Designing a minibinder against a TerB family protein

The target is a TerB family tellurite resistance protein from Alphaproteobacteria, possibly a single domain of it. The site is a largely helical surface, edged by loops, where tyrosines and greasy side chains lie among charged ones.

Target sequence: MLFDRIRAALAGSLPKADKAAEPEEEGSPVEIACAALLAEAAGMDEQFDPVERSTILTLLQRRFELDGPAAERLLEQGKAAGDEASSYYRFTRAINDSWDDEARTELIYLLWSVVCADGRIDPYEDMLVRRIAGLLHVPDRARGEARRRAVASLPDHSKPTEDCP

Starting binder, 77 residues: SKEEENAAIEAEIYQIFLRKRGELEREEAEVKRRLAEGEISEEEGERLLEEVERKFQALLRAAKRAYRAFARWAASR

Folding the sequences together gives this model.
Amino acid sequence: MLFDRIRAALAGSLPKADKAAEPEEEGSPVEIACAALLAEAAGMDEQFDPVERSTILTLLQRRFELDGPAAERLLEQGKAAGDEASSYYRFTRAINDSWDDEARTELIYLLWSVVCADGRIDPYEDMLVRRIAGLLHVPDRARGEARRRAVASLPDHSKPTEDCP
Amino acid sequence: SKEEENAAIEAEIYQIFLRKRGELEREEAEVKRRLAEGEISEEEGERLLEEVERKFQALLRAAKRAYRAFARWAASR
Repeated sequence: MLFDRIRAALAGSLPKADKAAEPEEEGSPVEIACAALLAEAAGMDEQFDPVERSTILTLLQRRFELDGPAAERLLEQGKAAGDEASSYYRFTRAINDSWDDEARTELIYLLWSVVCADGRIDPYEDMLVRRIAGLLHVPDRARGEARRRAVASLPDHSKPTEDCP
Repeated sequence: SKEEENAAIEAEIYQIFLRKRGELEREEAEVKRRLAEGEISEEEGERLLEEVERKFQALLRAAKRAYRAFARWAASR
């Protein structure tokens, strides 16, 4: 049970240690919240596009310094937490309690990166990310800059697929 | 043209979404007003805001499904 494993981890993690994260246990509440929000952005229609899934895994690996298997476990934990929760509201609360403005803006960049992974952002994905940014108190200017940064970072952004046959 | 027809249908889906979103935004604003005026406790306000967010999430998921279904249909024509 995910909740029971979180309780066990908290009971056993009383001393502050600088050791690496334990791959066999759950991610921290903030890591799980981040993964849940990314999964929500990707899975709005109940199925992950393979590109979206790969993008999330890459982002989790870089953001939390995880290997592939650990990122996959964190993503599955985030999806499970999202399925259990009534909404993404509590995940944004967890992030607000733990992260500063810069980290919250970086999360908005990650969300844009997931939703634009296939080269476009539909209006409903746009609204989702804007809604989450509001809950995270990310100003409109920072949200827009994060969006432009994510679009500019696309691997196929420089390809002329739409301009050339 | 097909492009004009597709755009009209897409706009109609979006207008339905905007109307439903407006209803939820008004519900949210009412909860926030009641919190600010002390009509409800912080605990009750949080519960109601979480419920509003659940409705936003459901609305966005439904709109995305409709958009994806339309996009698939339009591409197959």

Every structure and every effect on binding here comes from computation, not experiment, and may be mistaken.

The binder meets the target with two helices. The first lies against the target's Pro123, Tyr124 and Met127. The second runs from the target's Tyr89 and Arg93, past Arg131 and Glu40, to an acidic loop holding Asp45 and Glu46. Each variant makes one mutation in the binder and is compared with the incumbent, the best design so far.

1. Glu50→Asp, on the second helix, ranks lower than the starting design. The glutamate hydrogen-bonds to the target's Ser86 and rests against Tyr89. Aspartate bonds to Ser87 instead and leaves the tyrosine, while the binder's Arg65 loses its salt bridge to the target's Glu46. The charge is unchanged, so the shorter reach may be the cost.

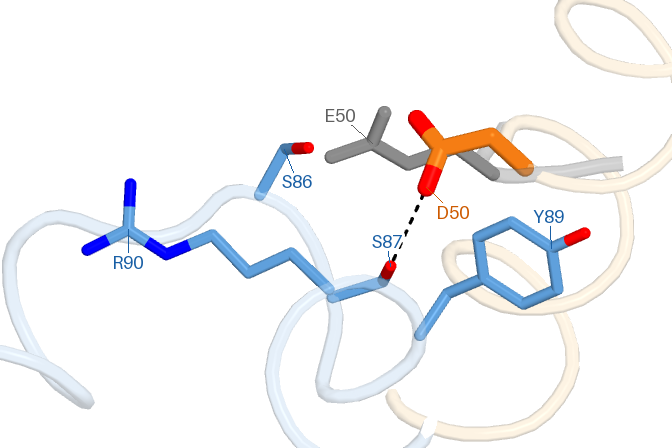
Glu50→Asp near the target's Ser86, Ser87, Tyr89 and Arg90, with the old side chain gray, the new one orange and target residues blue. These views use one predicted model apiece and draw its polar contacts as dashes; a bond that most other predictions lack is treated as absent in the text.

2. Glu53→Trp, one turn along, ranks below the incumbent. Glu53 lies against the target's Tyr89 and Leu135 and forms a salt bridge with Arg131. Tryptophan touches all three, and Tyr88 too, but it cannot pair charges with the arginine. The extra surface apparently does not repay that loss.

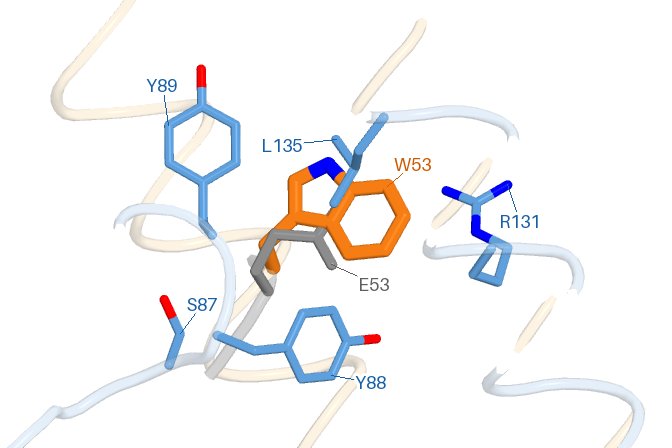
Glu53→Trp among the target's Tyr88, Tyr89, Arg131 and Leu135.

3. Gln57→Val, in the middle of the second helix, also ranks lower. Glutamine lies along the target's Ser87 and Tyr88 and reaches out to hydrogen-bond with Glu40. Valine touches Ser86, Ser87 and Tyr88, but it is short and has no polar tip, so the bond to Glu40 disappears, probably to the design's cost. The binder's Arg65 again loses its salt bridge.

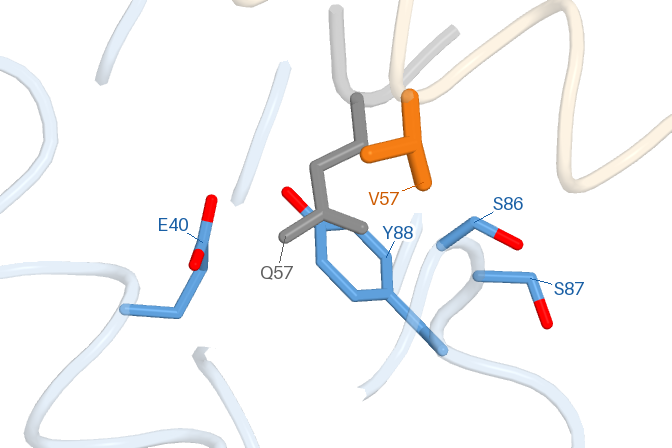
Gln57→Val beside the target's Glu40, Ser86, Ser87 and Tyr88.

4. Arg21→Tyr, on the first helix, ranks higher and becomes the incumbent. Both side chains lean on the target's Met127, and the new contacts appear elsewhere: the binder's Glu46 hydrogen-bonds to the target's Tyr89, and its Glu53 touches and bonds to Tyr88. An aromatic ring is a good partner for methionine, and the mutation removes a positive charge near the target's Arg131. Either might help the binder settle. Tyr21 is carried forward.

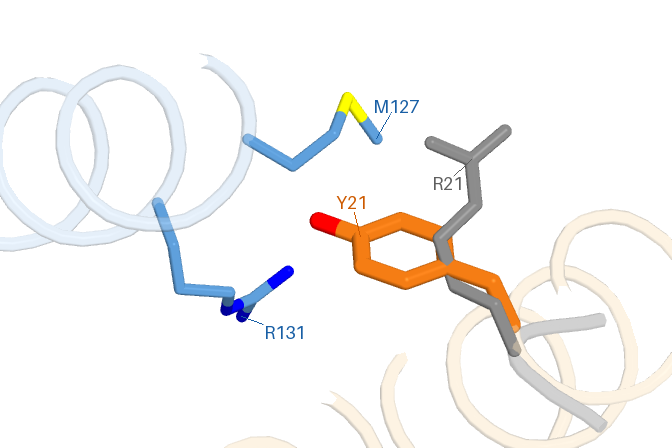
Arg21→Tyr with the target's Met127 and Arg131.

5. Arg68→Tyr, late in the second helix, ranks far lower. Arginine forms a salt bridge with the target's Asp45, whereas tyrosine only grazes the neighbouring Glu46. The binder moves on the target, and its Tyr14 and Phe17 come away from Tyr124 as the first helix finds other contacts. That suggests the charge pair helps hold the whole binder in register.

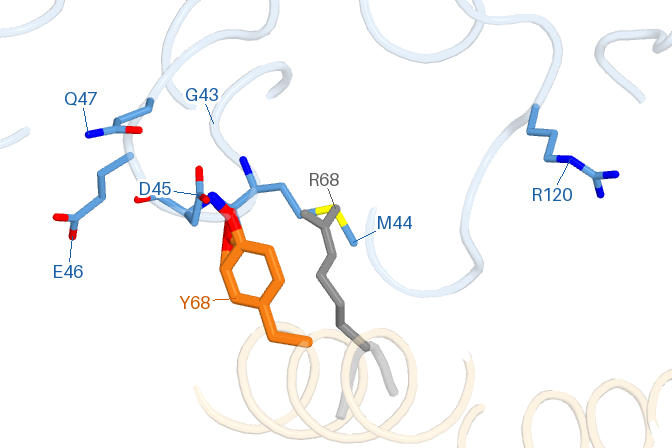
Arg68→Tyr by the target loop that includes Met44, Asp45, Glu46 and Gln47.

6. Ala63→Val, also on the second helix, falls far below the incumbent. Alanine sits against the target's Tyr124, and so does valine. But the binder's Tyr14 and Phe17 lose that ring, and its Tyr21 loses Met127, while Tyr14 and Leu18 take up the methionine. The branched side chain seems to crowd a close fit and disturb its neighbours.

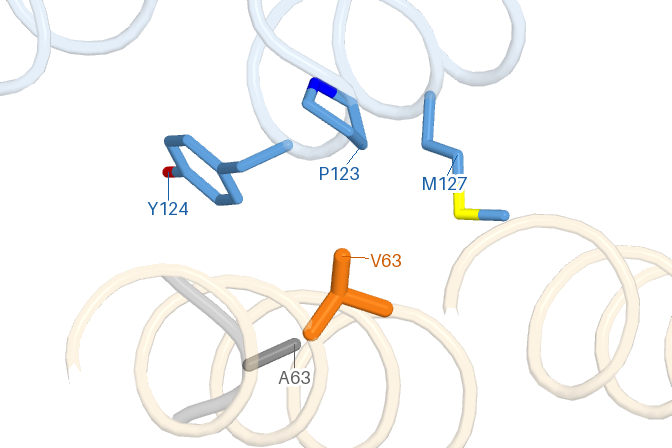
Ala63→Val with the target's Pro123, Tyr124 and Met127.

7. Ala63→Glu ranks far lower too. The prediction cannot place this variant reliably on the target, so there are no new contacts to read. Plausibly, a long, charged side chain has no room where alanine meets the target's Tyr124.

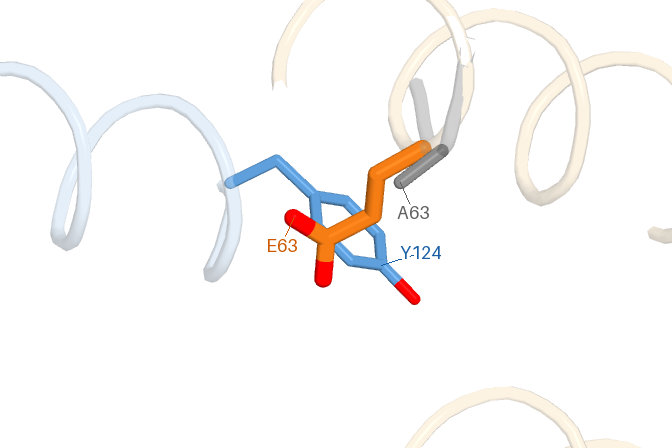
Ala63→Glu beside the target's Tyr124, with the variant laid onto the earlier design's pose.

8. With Glu53→Phe, the design ranks lower. In the incumbent, this glutamate has both a hydrogen bond to the target's Tyr88 and the salt bridge to Arg131. Phenylalanine can make neither, and keeps only the contacts with Tyr89 and Leu135. As with tryptophan, a ring seems a poor exchange for the carboxylate.

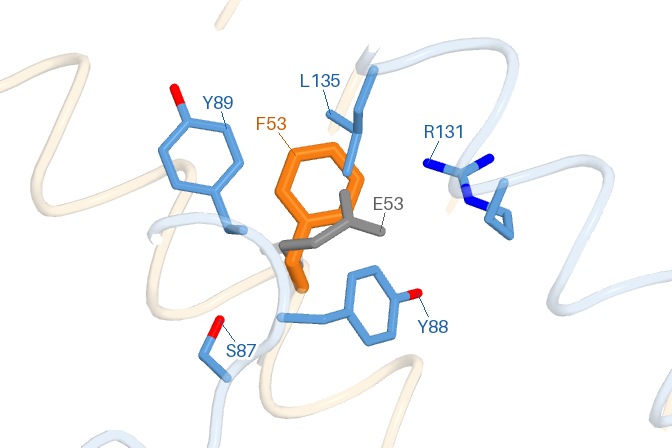
Glu53→Phe among the target's Tyr88, Tyr89, Arg131 and Leu135.

9. Arg65→Leu, late in the second helix, ranks below the incumbent. Arginine lies against the target's Glu46, while leucine finds no lasting partner. The binder repositions, gaining a salt bridge from its Glu10 to the target's Arg120, but its Tyr14 and Phe17 let go of Tyr124. A long, positive side chain likely suits the acidic loop better than a greasy one.

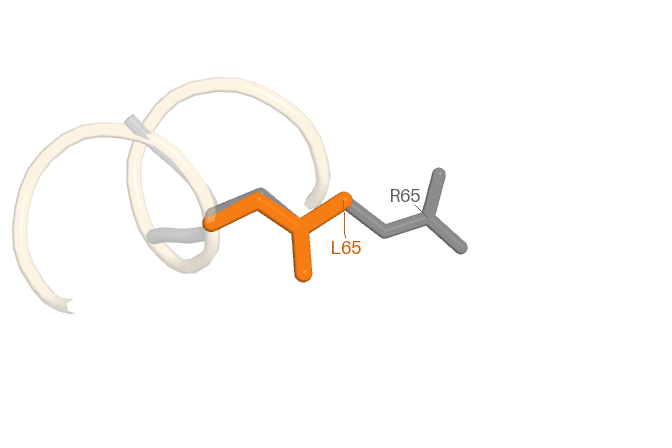
Arg65→Leu, with the old binder laid onto the new pose and no target residue near enough to draw.

10. Gln57→Asp drops the design far down the ranking. Glutamine hydrogen-bonds to the target's Glu40 and to the backbone of Tyr88. Aspartate loses both bonds and puts a negative charge close to Glu40, and the binder's Glu53 loses hold of Tyr88 as well. Repulsion on top of lost bonds would explain so large a fall.

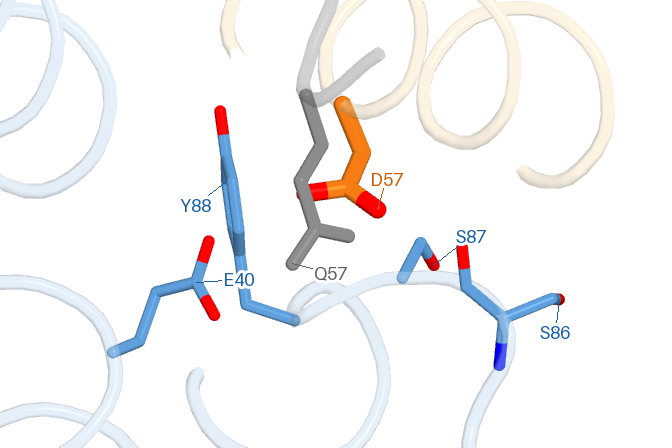
Gln57→Asp beside the target's Glu40, Ser87 and Tyr88.

11. Glu46→Gln, early in the binder's second helix, ranks lower. The glutamate forms a salt bridge with the target's Arg93 and a hydrogen bond with Tyr89. Glutamine only brushes these two, and the binder's Glu53 again parts from Tyr88. Since the side chains are nearly the same shape, the charge looks to be what matters.

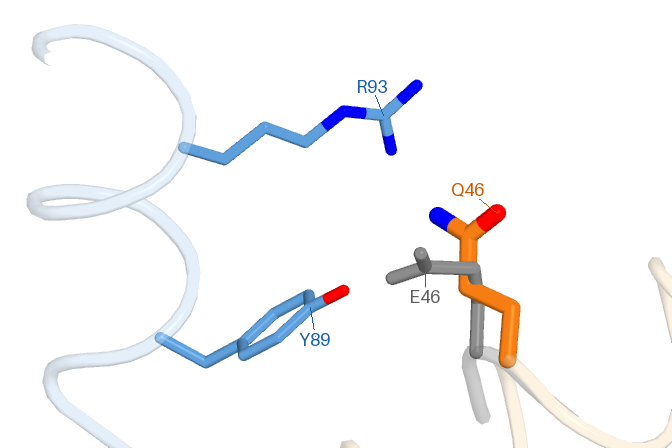
Glu46→Gln with the target's Tyr89 and Arg93.

12. Glu50→Gln likewise ranks lower. In the incumbent, Glu50 rests on the target's Tyr89 and forms a salt bridge with Arg90. Glutamine keeps the tyrosine and loses the arginine. Aspartate retains the charge and glutamine the length, and neither matches glutamate, so this position appears to use both.

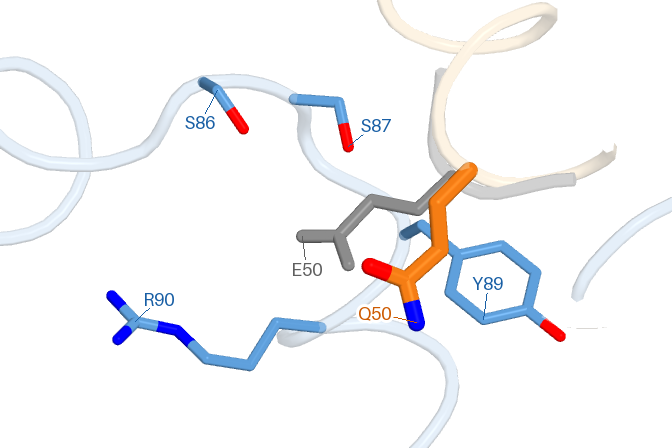
Glu50→Gln near the target's Ser86, Tyr89 and Arg90.

13. Tyr21→Leu ranks far below the incumbent. Leucine still touches the target's Met127, and the binder's Tyr14 and Leu60 join it there. Yet the hydrogen bonds from the binder's Glu46 to Tyr89 and from its Glu53 to Tyr88, which arrived with Tyr21, are gone. The local contacts do not explain the size of the drop, but simply being greasy and uncharged is evidently not enough here.

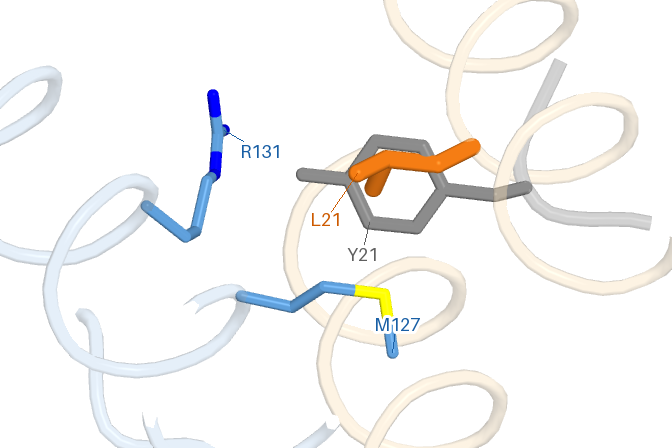
Tyr21→Leu with the target's Met127 and Arg131.

14. Glu46→Leu in the binder ranks lower. The glutamate's links to the target's Tyr89 and Arg93 vanish, and leucine makes no consistent contact in their place. Along the same helix, Glu50 leaves the target's Tyr89 and Arg54 leaves Ser86. Together with the glutamine result, this points to an acid as the anchor at this end.

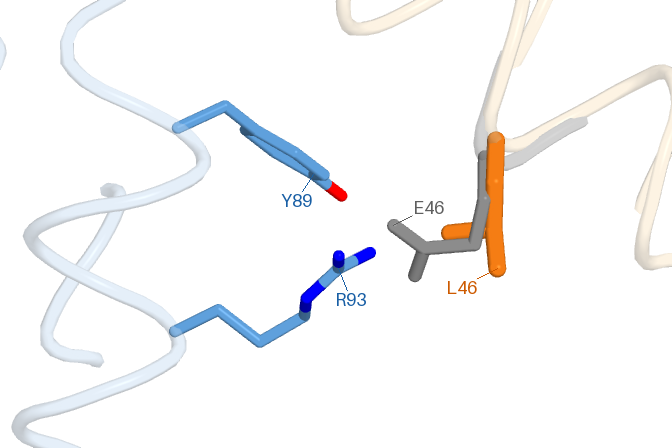
Glu46→Leu with the target's Tyr89 and Arg93, the old binder laid onto the new pose.

15. For Glu53→Leu, the result is a lower rank. Like phenylalanine, leucine keeps the target's Tyr89 and Leu135 and gives up Tyr88 and Arg131. Hydrophobic replacements of different sizes all lose the salt bridge and all trail glutamate, which suggests that charge counts for more than bulk here.

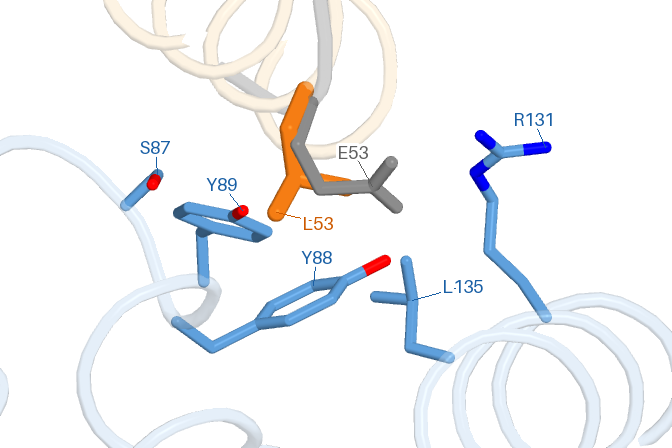
Glu53→Leu among the target's Tyr88, Tyr89, Arg131 and Leu135.

16. Gln57→Asn ranks below the incumbent. Asparagine offers the same amide on a side chain one carbon shorter. It still touches the target's Tyr88, but glutamine's hydrogen bonds to Glu40 and the Tyr88 backbone are lost. The amide apparently needs its full reach.

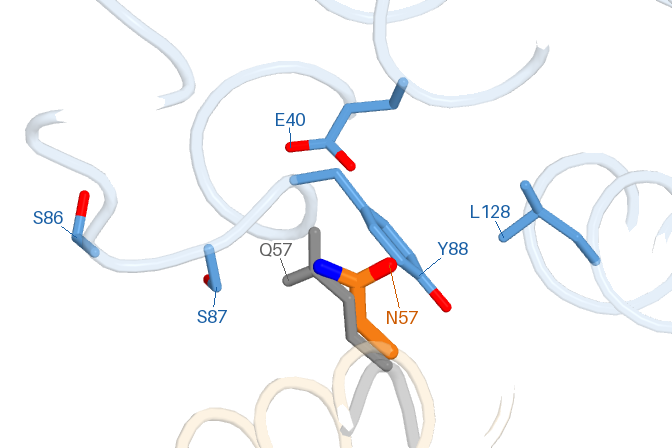
Gln57→Asn beside the target's Glu40, Ser87, Tyr88 and Leu128.

17. Ala63→Ser ranks higher and takes over as the incumbent. Serine rests against the target's Tyr124 just as alanine does, and the binder's Leu60 now reaches that ring too. No hydrogen bond from the new hydroxyl to the target appears, so the contacts explain the gain only in part. Unlike valine and glutamate, serine seems small enough to fit while letting its neighbour close in.

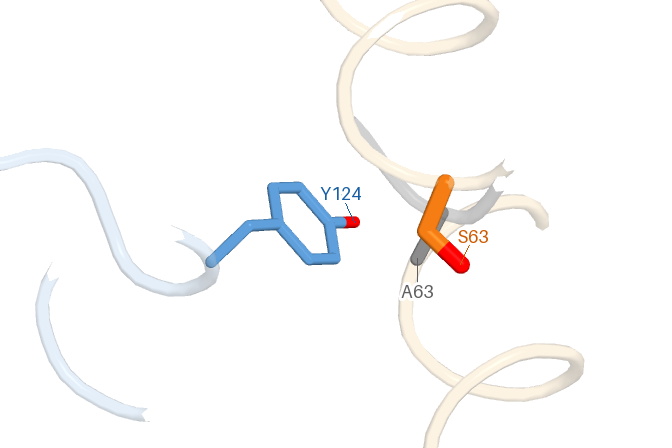
Ala63→Ser beside the target's Tyr124.

The best design overall carries two mutations, Arg21→Tyr and Ala63→Ser. It ranks far higher than the start, and its interface is predicted with confidence. In this model, the binder's Tyr21 also touches and hydrogen-bonds to the target's Arg131.

Final binder: SKEEENAAIEAEIYQIFLRKYGELEREEAEVKRRLAEGEISEEEGERLLEEVERKFQALLRASKRAYRAFARWAASR

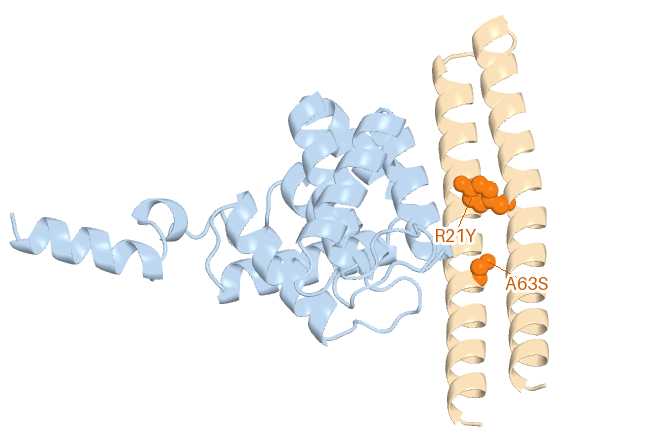
The whole final complex, with the target pale blue, the binder pale orange and the side chains that differ from the start as orange spheres.

So what does this target want? Along the binder's second helix, the predictions favor matched charges and long polar side chains. That means Glu46 facing the target's Arg93 and Tyr89, and Glu53 facing Arg131 and Tyr88. Glutamate is also preferred at 50, against Tyr89, although its salt bridge to Arg90 is absent from the final model. Position 57 suits glutamine, which reaches the target's Glu40, and positions 65 and 68 suit arginines directed at the acidic loop.

Around the target's Tyr124 and Met127, the predictions favor a close fit, with tyrosine at binder position 21 and a small residue at 63, serine ahead of alanine. The binder's Tyr14, Phe17, Leu60 and Tyr67 complete that patch, and its Glu28, Arg61 and Lys64 add salt bridges, though none of these is tested by mutation.

The predictions disfavor trading the tested charge pairs for neutral or greasy side chains, and shortening those at 50 and 57. The steepest falls come from an acid beside the target's Glu40, a larger residue than serine at binder position 63, leucine in place of Tyr21, and tyrosine in place of Arg68.